A nanobody against Csm2, mutation by mutation

The target is the CRISPR system Cms protein Csm2.

Target sequence: MSNGGLPKIVFWADEKAEMINPDLFSTVAEAWAKKIKEVGKIAKDKNKISQIRKFYDEVLLFSDRVKNEDQFKKMLPYLKMLNAKAAYADGRNHITKEFKDFIQDCVSLVNTKKDFDIFVKFFEAFMGFYRYYDELFDRRMRR

Starting nanobody, numbered sequentially along the chain: EVQLVESGGGLVQAGGSLRLSCVASGITVSENSLAWYRQPPGNERDWVATIALLTTSYADSVKGRFTVSRDNAKNTLYLQMNSLEPEDTATYYCWDYTNIIWGQGTLVTVSS

The two are predicted to dock like this:
């Protein structure tokens, strides 16, 4: 059980056995989505869903173009540019450090096509929970 | 179950002071990001002050007059309001960003 902080983002329970972390698309994705929305609200509504979606859309674009390991290796440097884009968005006060760190942590774990495929699904799960909390905050705060 | 209960509201003359309390149950005040909002009569709720783990912040209209603080032993959030103005008249609400929940509010009326 976690000690009160955010769960560590770990893609593999056992990479050699190709066993994905069973909590990745659920507990882990939700905890990060909730925290990133929360801190955005505290920081005068940073981390707007439109800003977060820009990063997800870029990951989807890479997913559409990268079909095998050779293509992944050629495109990996451009995937890592997400770190620079996050730093820029943070510097422009569009996102918080927590979302910048989320992107950096995720990108640091992507070394193979298999890692990238997991990252795409993890970000998808994250976006689902992010929309849920975005709507929940909107509904609750307007009461 | 999480509950936030505000108290300490009332009628006060302009220039006066008042301290509001928000007693929390089901959470530990020192571990959550909490805020004060206020709703003037006939208006939307406006943000007043936030106390998070590492930061405190205030709306421009209350800076220098209001102070947010915690008492961990009593699990209570406070809002110390000094130099009150008629424009501060509102129902004041405690908000928990972590549990996404409001208190029930306490009315402050500032007479001229």
């Amino acid at each position: 059980m976690s000690n009160g902080g955010l769960p560590k983002i770990v893609f593999w329970a056992d990479e050699k056995a190709e066993m994905i972390n069973p909590d990745l698309f659920s507990t882990v994705a939700e905890a990060w989505a909730k925290k990133i929305k929360e801190v955005g609200k505290i920081a005068k509504d940073k981390n707007k869903i439109s800003q977060i979606r820009k990063f997800y859309d870029e990951v989807l674009l890479f997913s559409d173009r990268v079909k095998n390991e050779d293509q992944f290796k050629k495109m990996l440097p451009y995937l890592k540019m997400l770190n620079a884009k996050a730093a820029y968005a943070d510097g422009r006060n569009h996102i918080t450090k927590e979302f910048k760190d989320f992107i950096q942590d995720c990108v640091s774990l992507v070394n193979t096509k298999k890692d990238f495929d997991i990252f795409v699904k993890f970000f998808e799960a994250f976006m689902g929970f992010y929309r849920y909390y975005d709507e929940l905050f909107d509904r609750r705060m307007r009461r | 179950e999480v509950q936030l209960v505000e108290s300490g509201g009332g009628l006060v003359q302009a220039g006066g002071s008042l301290r509001l309390s928000c007693v929390a149950s089901g959470i530990t005040v020192s571990e959550n990001s909490l805020a004060w909002y206020r709703q003037p009569p006939g208006n939307e709720r406006d943000w007043v002050a936030t106390i998070a783990l590492l930061t405190t912040s205030y709306a421009d209209s209350v800076k220098g007059r209001f102070t947010v603080s915690r008492d961990n032993a009593k699990n209570t959030l406070y809002l110390q309001m000094n130099s009150l103005e008629p424009e501060d008249t509102a129902t004041y609400y405690c908000w928990d960003y972590t549990n996404i929940i409001w208190g029930q509010g306490t009315l402050v009326t500032v007479s001229s």

Every structure and binding outcome here is predicted, and none has been measured.

Step 1. Engineered into the starting design, the mutations Ser33 to Asp and Ile100 to Phe are predicted to loosen binding greatly. The binder's Ile100, in CDR3, packs against the target's Tyr133, Leu136, Phe137 and Arg140, while Ser33, in CDR1, grazes target Glu38 and Ile42. The variant has no reliable docked position. A phenyl ring may crowd the hydrophobic patch, or Asp may repel Glu38. Both mutations are dropped.

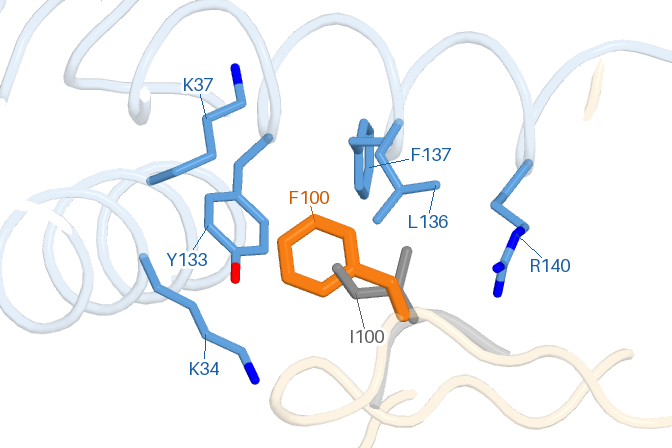
Ile100 to Phe near Tyr133, Leu136, Phe137 and Arg140, with the old side chain gray, the new one orange and target residues blue. In every panel, a dashed line is a polar contact in that particular model; a bond that most other predictions lack is treated as absent in the text.

Step 2. Trp95 to Phe with Thr98 to Gly, both in CDR3, pushes predicted binding sharply downward. Phe95 still rests on the target's Phe137 and Met141 but loses tryptophan's contact with Arg140. Gly98 keeps the backbone hydrogen bond to target Lys34 but, having no hydroxyl, loses the bond to Glu38. The binder's Ile100 also slips off target Tyr133. These losses plausibly add up, and the starting design stays.

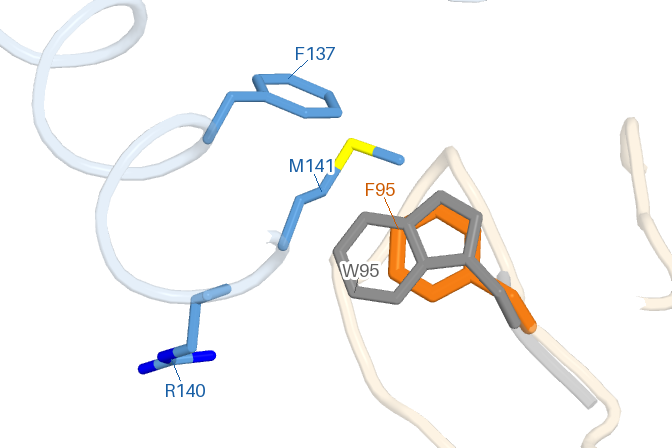
Trp95 to Phe beside the target's Phe137, Arg140 and Met141.

Step 3. Tyr97 to Phe with Asn99 to Asp, computed against the starting design, is strongly negative for binding. In CDR3, Tyr97 lies against the target's Glu38, Lys41 and Ile42, and Asn99 only brushes target Arg140. The variant cannot be placed with confidence, so the cost of removing a hydroxyl cannot be separated from that of adding a charge. Neither is kept.

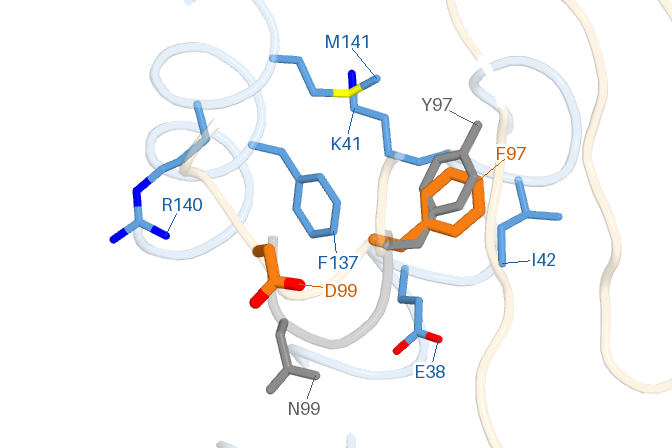
Tyr97 to Phe and Asn99 to Asp, overlaid on the earlier pose near the target's Glu38, Lys41, Ile42 and Arg140.

Step 4. Consider Thr56 to Pro with Asn99 to Ala, which improves predicted binding. Position 56, in CDR2, has no lasting target contact before or after, and Ala99 brushes the target's Arg140 just as Asn did. These contacts do not explain the gain, though proline may stiffen its loop. Both mutations are carried forward as the best design so far.

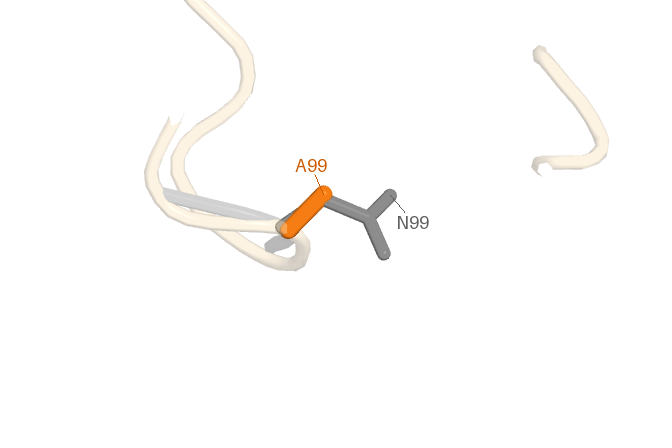
Asn99 to Ala, with no target residue near enough to be drawn.

Step 5. Against the target, Ser33 to Tyr with Tyr97 to Arg is expected to make a far worse binder. In the best design so far, Ser33 hydrogen-bonds to the target's Glu38, and Tyr97 covers Glu38, Lys41 and Ile42. No dependable complex emerges for the variant. Tyrosine may not fit where serine sat, and arginine replaces a flat packing surface with a positive charge near target Lys41. The step 4 design stands.

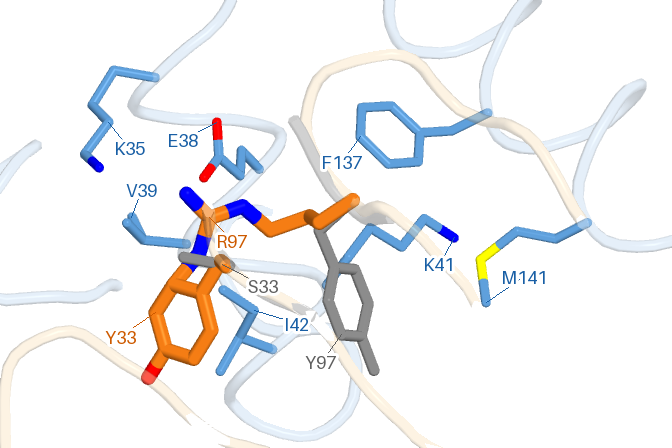
Tyr97 to Arg and Ser33 to Tyr, overlaid on the earlier pose near the target's Glu38, Lys41 and Ile42.

Step 6. Introduced into the best design so far, Thr50 to Ile and Ala99 to Trp weaken predicted binding severely. Thr50, in CDR2, only skims the target's Ile42, as Ala99 skims target Arg140, yet the variant's placement becomes uncertain. Such light contacts explain little, although the added bulk could disturb the binder's own loops. Both mutations are discarded.

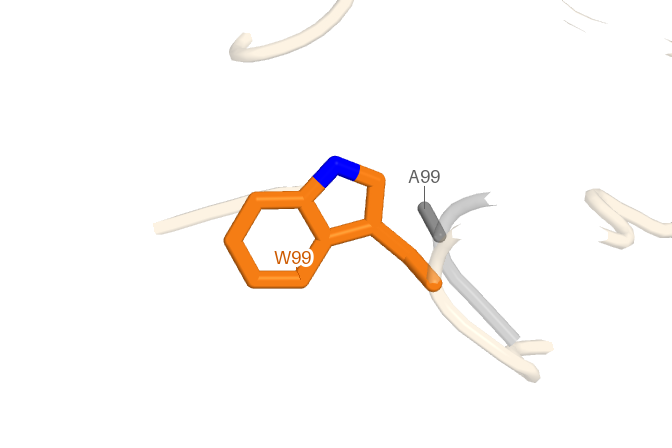
Ala99 to Trp, overlaid on the earlier pose, with no target residue within drawing range.

Step 7. Ser33 to Gly with Tyr97 to Trp sends predicted binding steeply downward, and no clear binding mode remains. Glycine cannot supply serine's side-chain hydrogen bond to the target's Glu38. Tryptophan is still aromatic, but its double ring may sit poorly where tyrosine meets target Lys41 and Ile42. The pair is set aside.

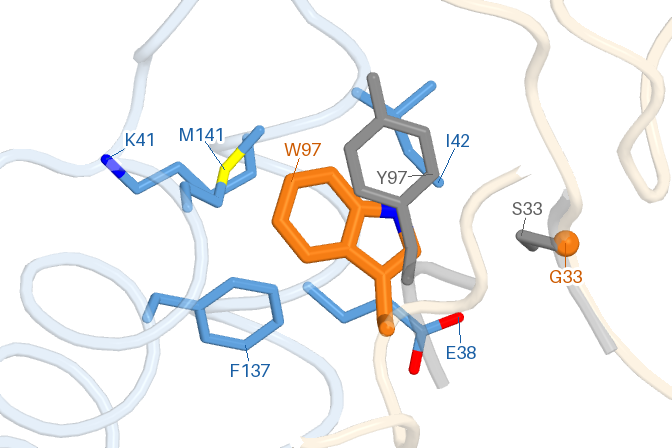
Tyr97 to Trp and Ser33 to Gly, overlaid on the earlier pose near the target's Glu38, Lys41 and Ile42.

Step 8. For Thr98 to Arg with Ile100 to Phe, the computed comparison with the best design so far is heavily negative for binding. Thr98 hydrogen-bonds to the target's Glu38 and, through its backbone, to Lys34. Arginine could in principle pair with Glu38, but the variant has no trustworthy pose. Phe100 also featured in step 1, which casts suspicion on it without isolating it. Neither mutation is retained.

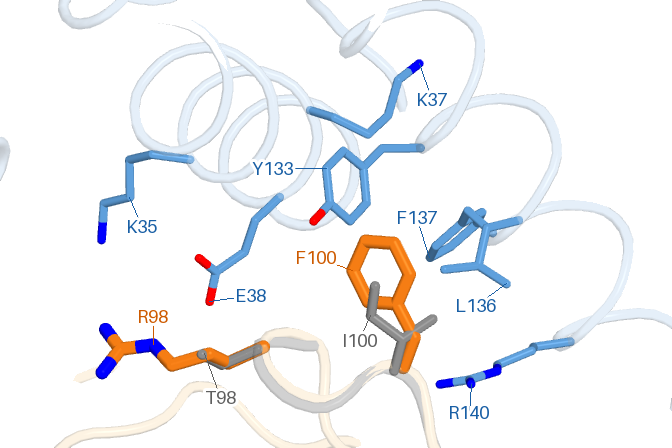
Ile100 to Phe and Thr98 to Arg near the target's Glu38, Tyr133, Leu136, Phe137 and Arg140.

Step 9. Now take Thr98 to Arg with Ile100 to Asp, which greatly worsens predicted binding and leaves the docking unresolved. Although the target's Arg140 offers an opposite charge, aspartate would also face its Tyr133, Leu136 and Phe137, where shedding water is probably costly. Arg98, shared with step 8, may contribute too. The step 4 design remains in place.

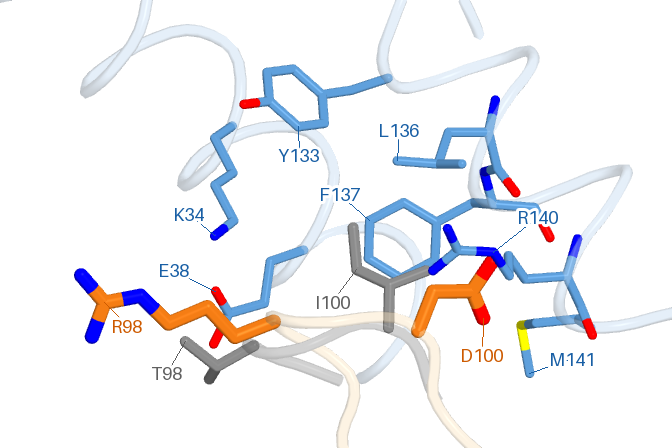
Ile100 to Asp and Thr98 to Arg, overlaid on the earlier pose near the target's Glu38, Leu136, Phe137 and Arg140.

Step 10. Leu53 to Gly with Thr55 to Ser makes for a better predicted binder. Neither CDR2 position touches the target consistently, before or after, so any benefit is presumably indirect, perhaps through a more relaxed loop. Both mutations join Pro56 and Ala99 in the new best design so far. In this model, the binder's Tyr97 packs against the target's Lys41 and Ile42, and Ser33 again only grazes target Glu38 and Ile42.

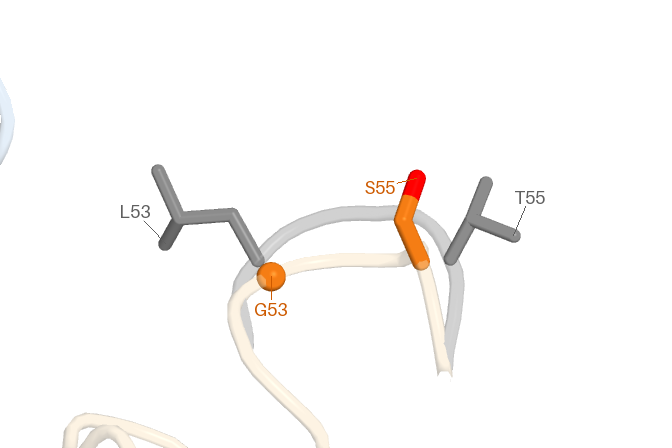
Leu53 to Gly and Thr55 to Ser, with no target residue close enough to appear.

Step 11. Built into the best design so far, Tyr97 to Trp and Thr98 to Asp are predicted to loosen binding drastically. No convincing complex forms to replace tyrosine's packing and threonine's hydrogen bonds. Aspartate would put a negative charge beside the target's Glu38, where a hydroxyl had served as a donor, and the larger ring may compound the problem. The step 10 design is retained.

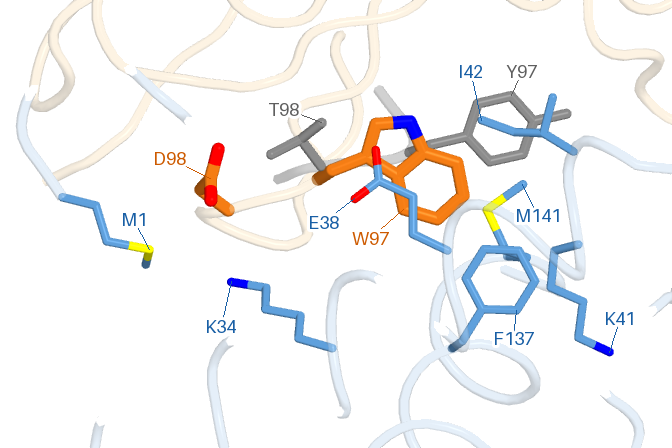
Tyr97 to Trp and Thr98 to Asp near the target's Lys34, Glu38, Lys41 and Ile42.

Step 12. Ser33 to Gln with Ala52 to Val drives predicted binding far downward. Ser33 and the CDR2 residue Ala52 both lightly touch the target's Ile42, and enlarging them together leaves no well-defined pose. A light contact need not mean spare room, and crowding is one possible cause. Both mutations are dropped.

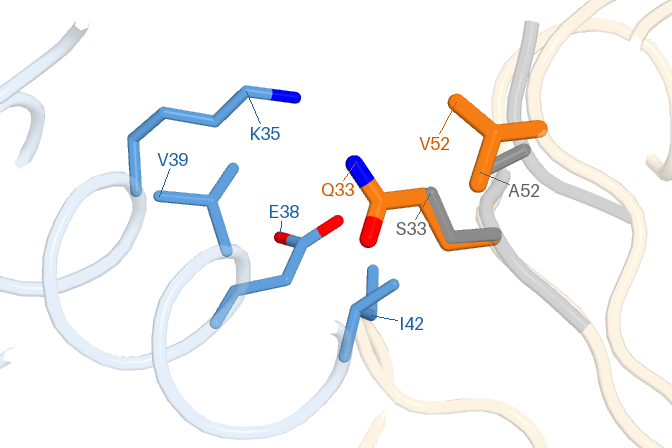
Ser33 to Gln and Ala52 to Val, overlaid on the earlier pose near the target's Glu38, Val39 and Ile42.

Step 13. Computed against the best design so far, Ser33 to Leu with Tyr97 to Ser is strongly negative for binding, and the variant does not dock reliably. Serine keeps a hydroxyl at 97 but gives up the ring that lies against the target's Lys41 and Ile42. A hydrophobic leucine at 33 apparently cannot compensate and may itself intrude. Neither goes forward.

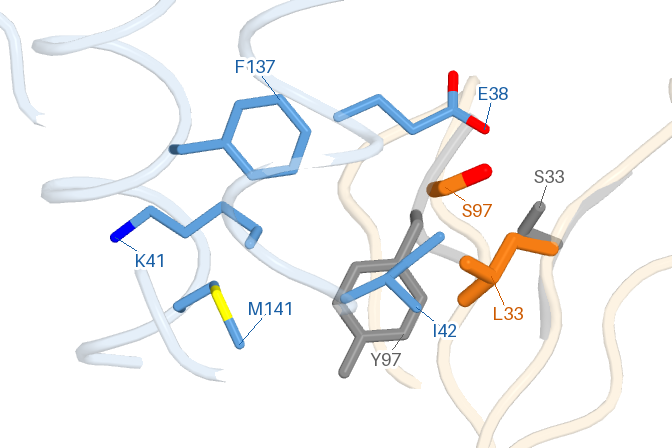
Tyr97 to Ser and Ser33 to Leu, overlaid on the earlier pose near the target's Glu38, Lys41 and Ile42.

Step 14. Consider Ser33 to Thr with Tyr97 to Phe, which worsens predicted binding. Thr33 now packs against the target's Ile42, which serine only grazed, and Phe97 keeps tyrosine's contacts with target Lys41 and Ile42. The contacts therefore do not account for the decline, though the missing tyrosine hydroxyl or threonine's extra methyl could matter. The step 10 design stays.

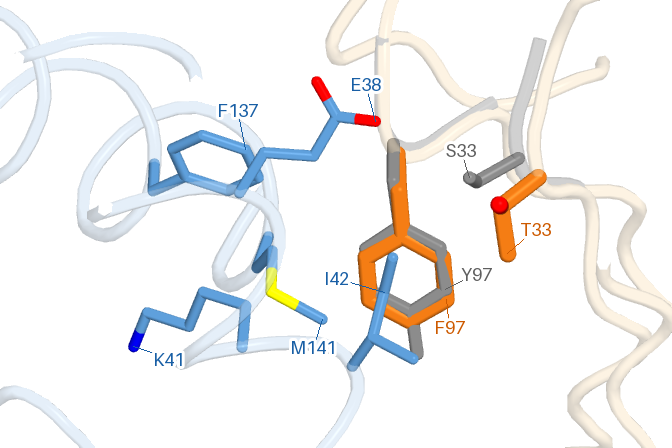
Tyr97 to Phe and Ser33 to Thr beside the target's Glu38, Lys41 and Ile42.

Step 15. Against the target, Ala52 to Phe with Thr98 to Ser is expected to make a worse binder. Phe52 gains packing on the target's Val39 and Ile42, while Ser98 preserves both hydrogen bonds, to target Lys34 and Glu38. Added contact again brings no net gain. The ring may introduce strain, or serine may hold CDR3 less firmly than branched threonine. Both are left out.

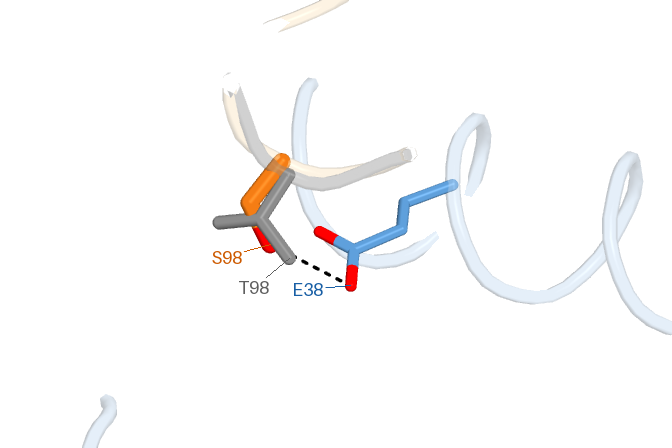
Thr98 to Ser beside the target's Glu38.

Step 16. Placed in the best design so far, Tyr97 to Arg and Thr98 to Pro greatly weaken modelled binding, with no credible pose. Arginine removes the aromatic surface facing the target's Lys41 and Ile42. Proline has no hydroxyl for target Glu38, and its restricted backbone could also upset the bond to target Lys34. The pair is discarded.

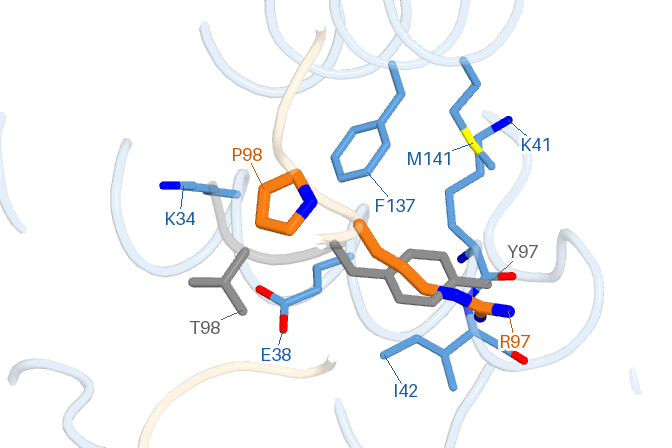
Tyr97 to Arg and Thr98 to Pro, overlaid on the earlier pose near the target's Lys34, Glu38, Lys41 and Ile42.

Step 17. Ala99 to Thr with Ile100 to Val pushes predicted binding sharply downward. Thr99 brushes the target's Arg140 as alanine did. Val100 keeps the packing on target Leu136, Phe137 and Arg140 and the backbone bond to Arg140, but, one carbon shorter, no longer reaches Tyr133. That contact also vanished in step 2, suggesting that it matters, although Thr99 may share responsibility. Neither mutation is kept.

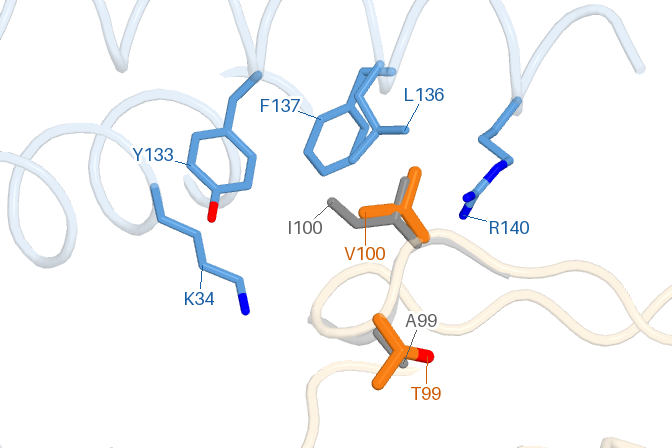
Ile100 to Val and Ala99 to Thr near the target's Tyr133, Leu136, Phe137 and Arg140.

The best design overall comes from step 10 and carries Leu53 to Gly, Thr55 to Ser, Thr56 to Pro and Asn99 to Ala. It is predicted to bind far better than the start, through a confidently modelled interface.

Final sequence: EVQLVESGGGLVQAGGSLRLSCVASGITVSENSLAWYRQPPGNERDWVATIAGLSPSYADSVKGRFTVSRDNAKNTLYLQMNSLEPEDTATYYCWDYTAIIWGQGTLVTVSS

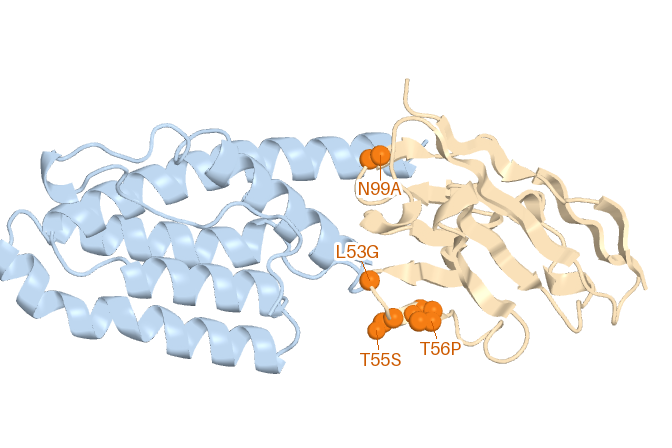
The final complex, with the target pale blue, the binder pale orange and the side chains that differ from the start as orange spheres.

On this target, the predictions favor a CDR3 that spans two helical surfaces. On one, the binder's Trp95 lays a broad ring against target Phe137, Arg140 and Met141, and Ile100 supplies an aliphatic side chain long enough to reach Tyr133 as well as Leu136 and Phe137. On the other, Tyr97 offers a ring to target Lys41 and Ile42, and Thr98 gives a small, neutral hydroxyl to Glu38 and a backbone bond to Lys34. The framework assists: Trp102 packs on target Met141 and hydrogen-bonds to the backbone of Arg140, while Arg45 bonds to the backbone of target Arg143.

The predictions favor keeping these anchors, with small residues at binder positions 33, 52 and 99, and exploring the parts of CDR2 that lie off the interface. They disfavor charges at 97 through 100, added bulk near target Ile42, and even conservative trimming of the CDR3 anchors. Because every mutation came with a partner, these preferences are inferred from patterns across pairs.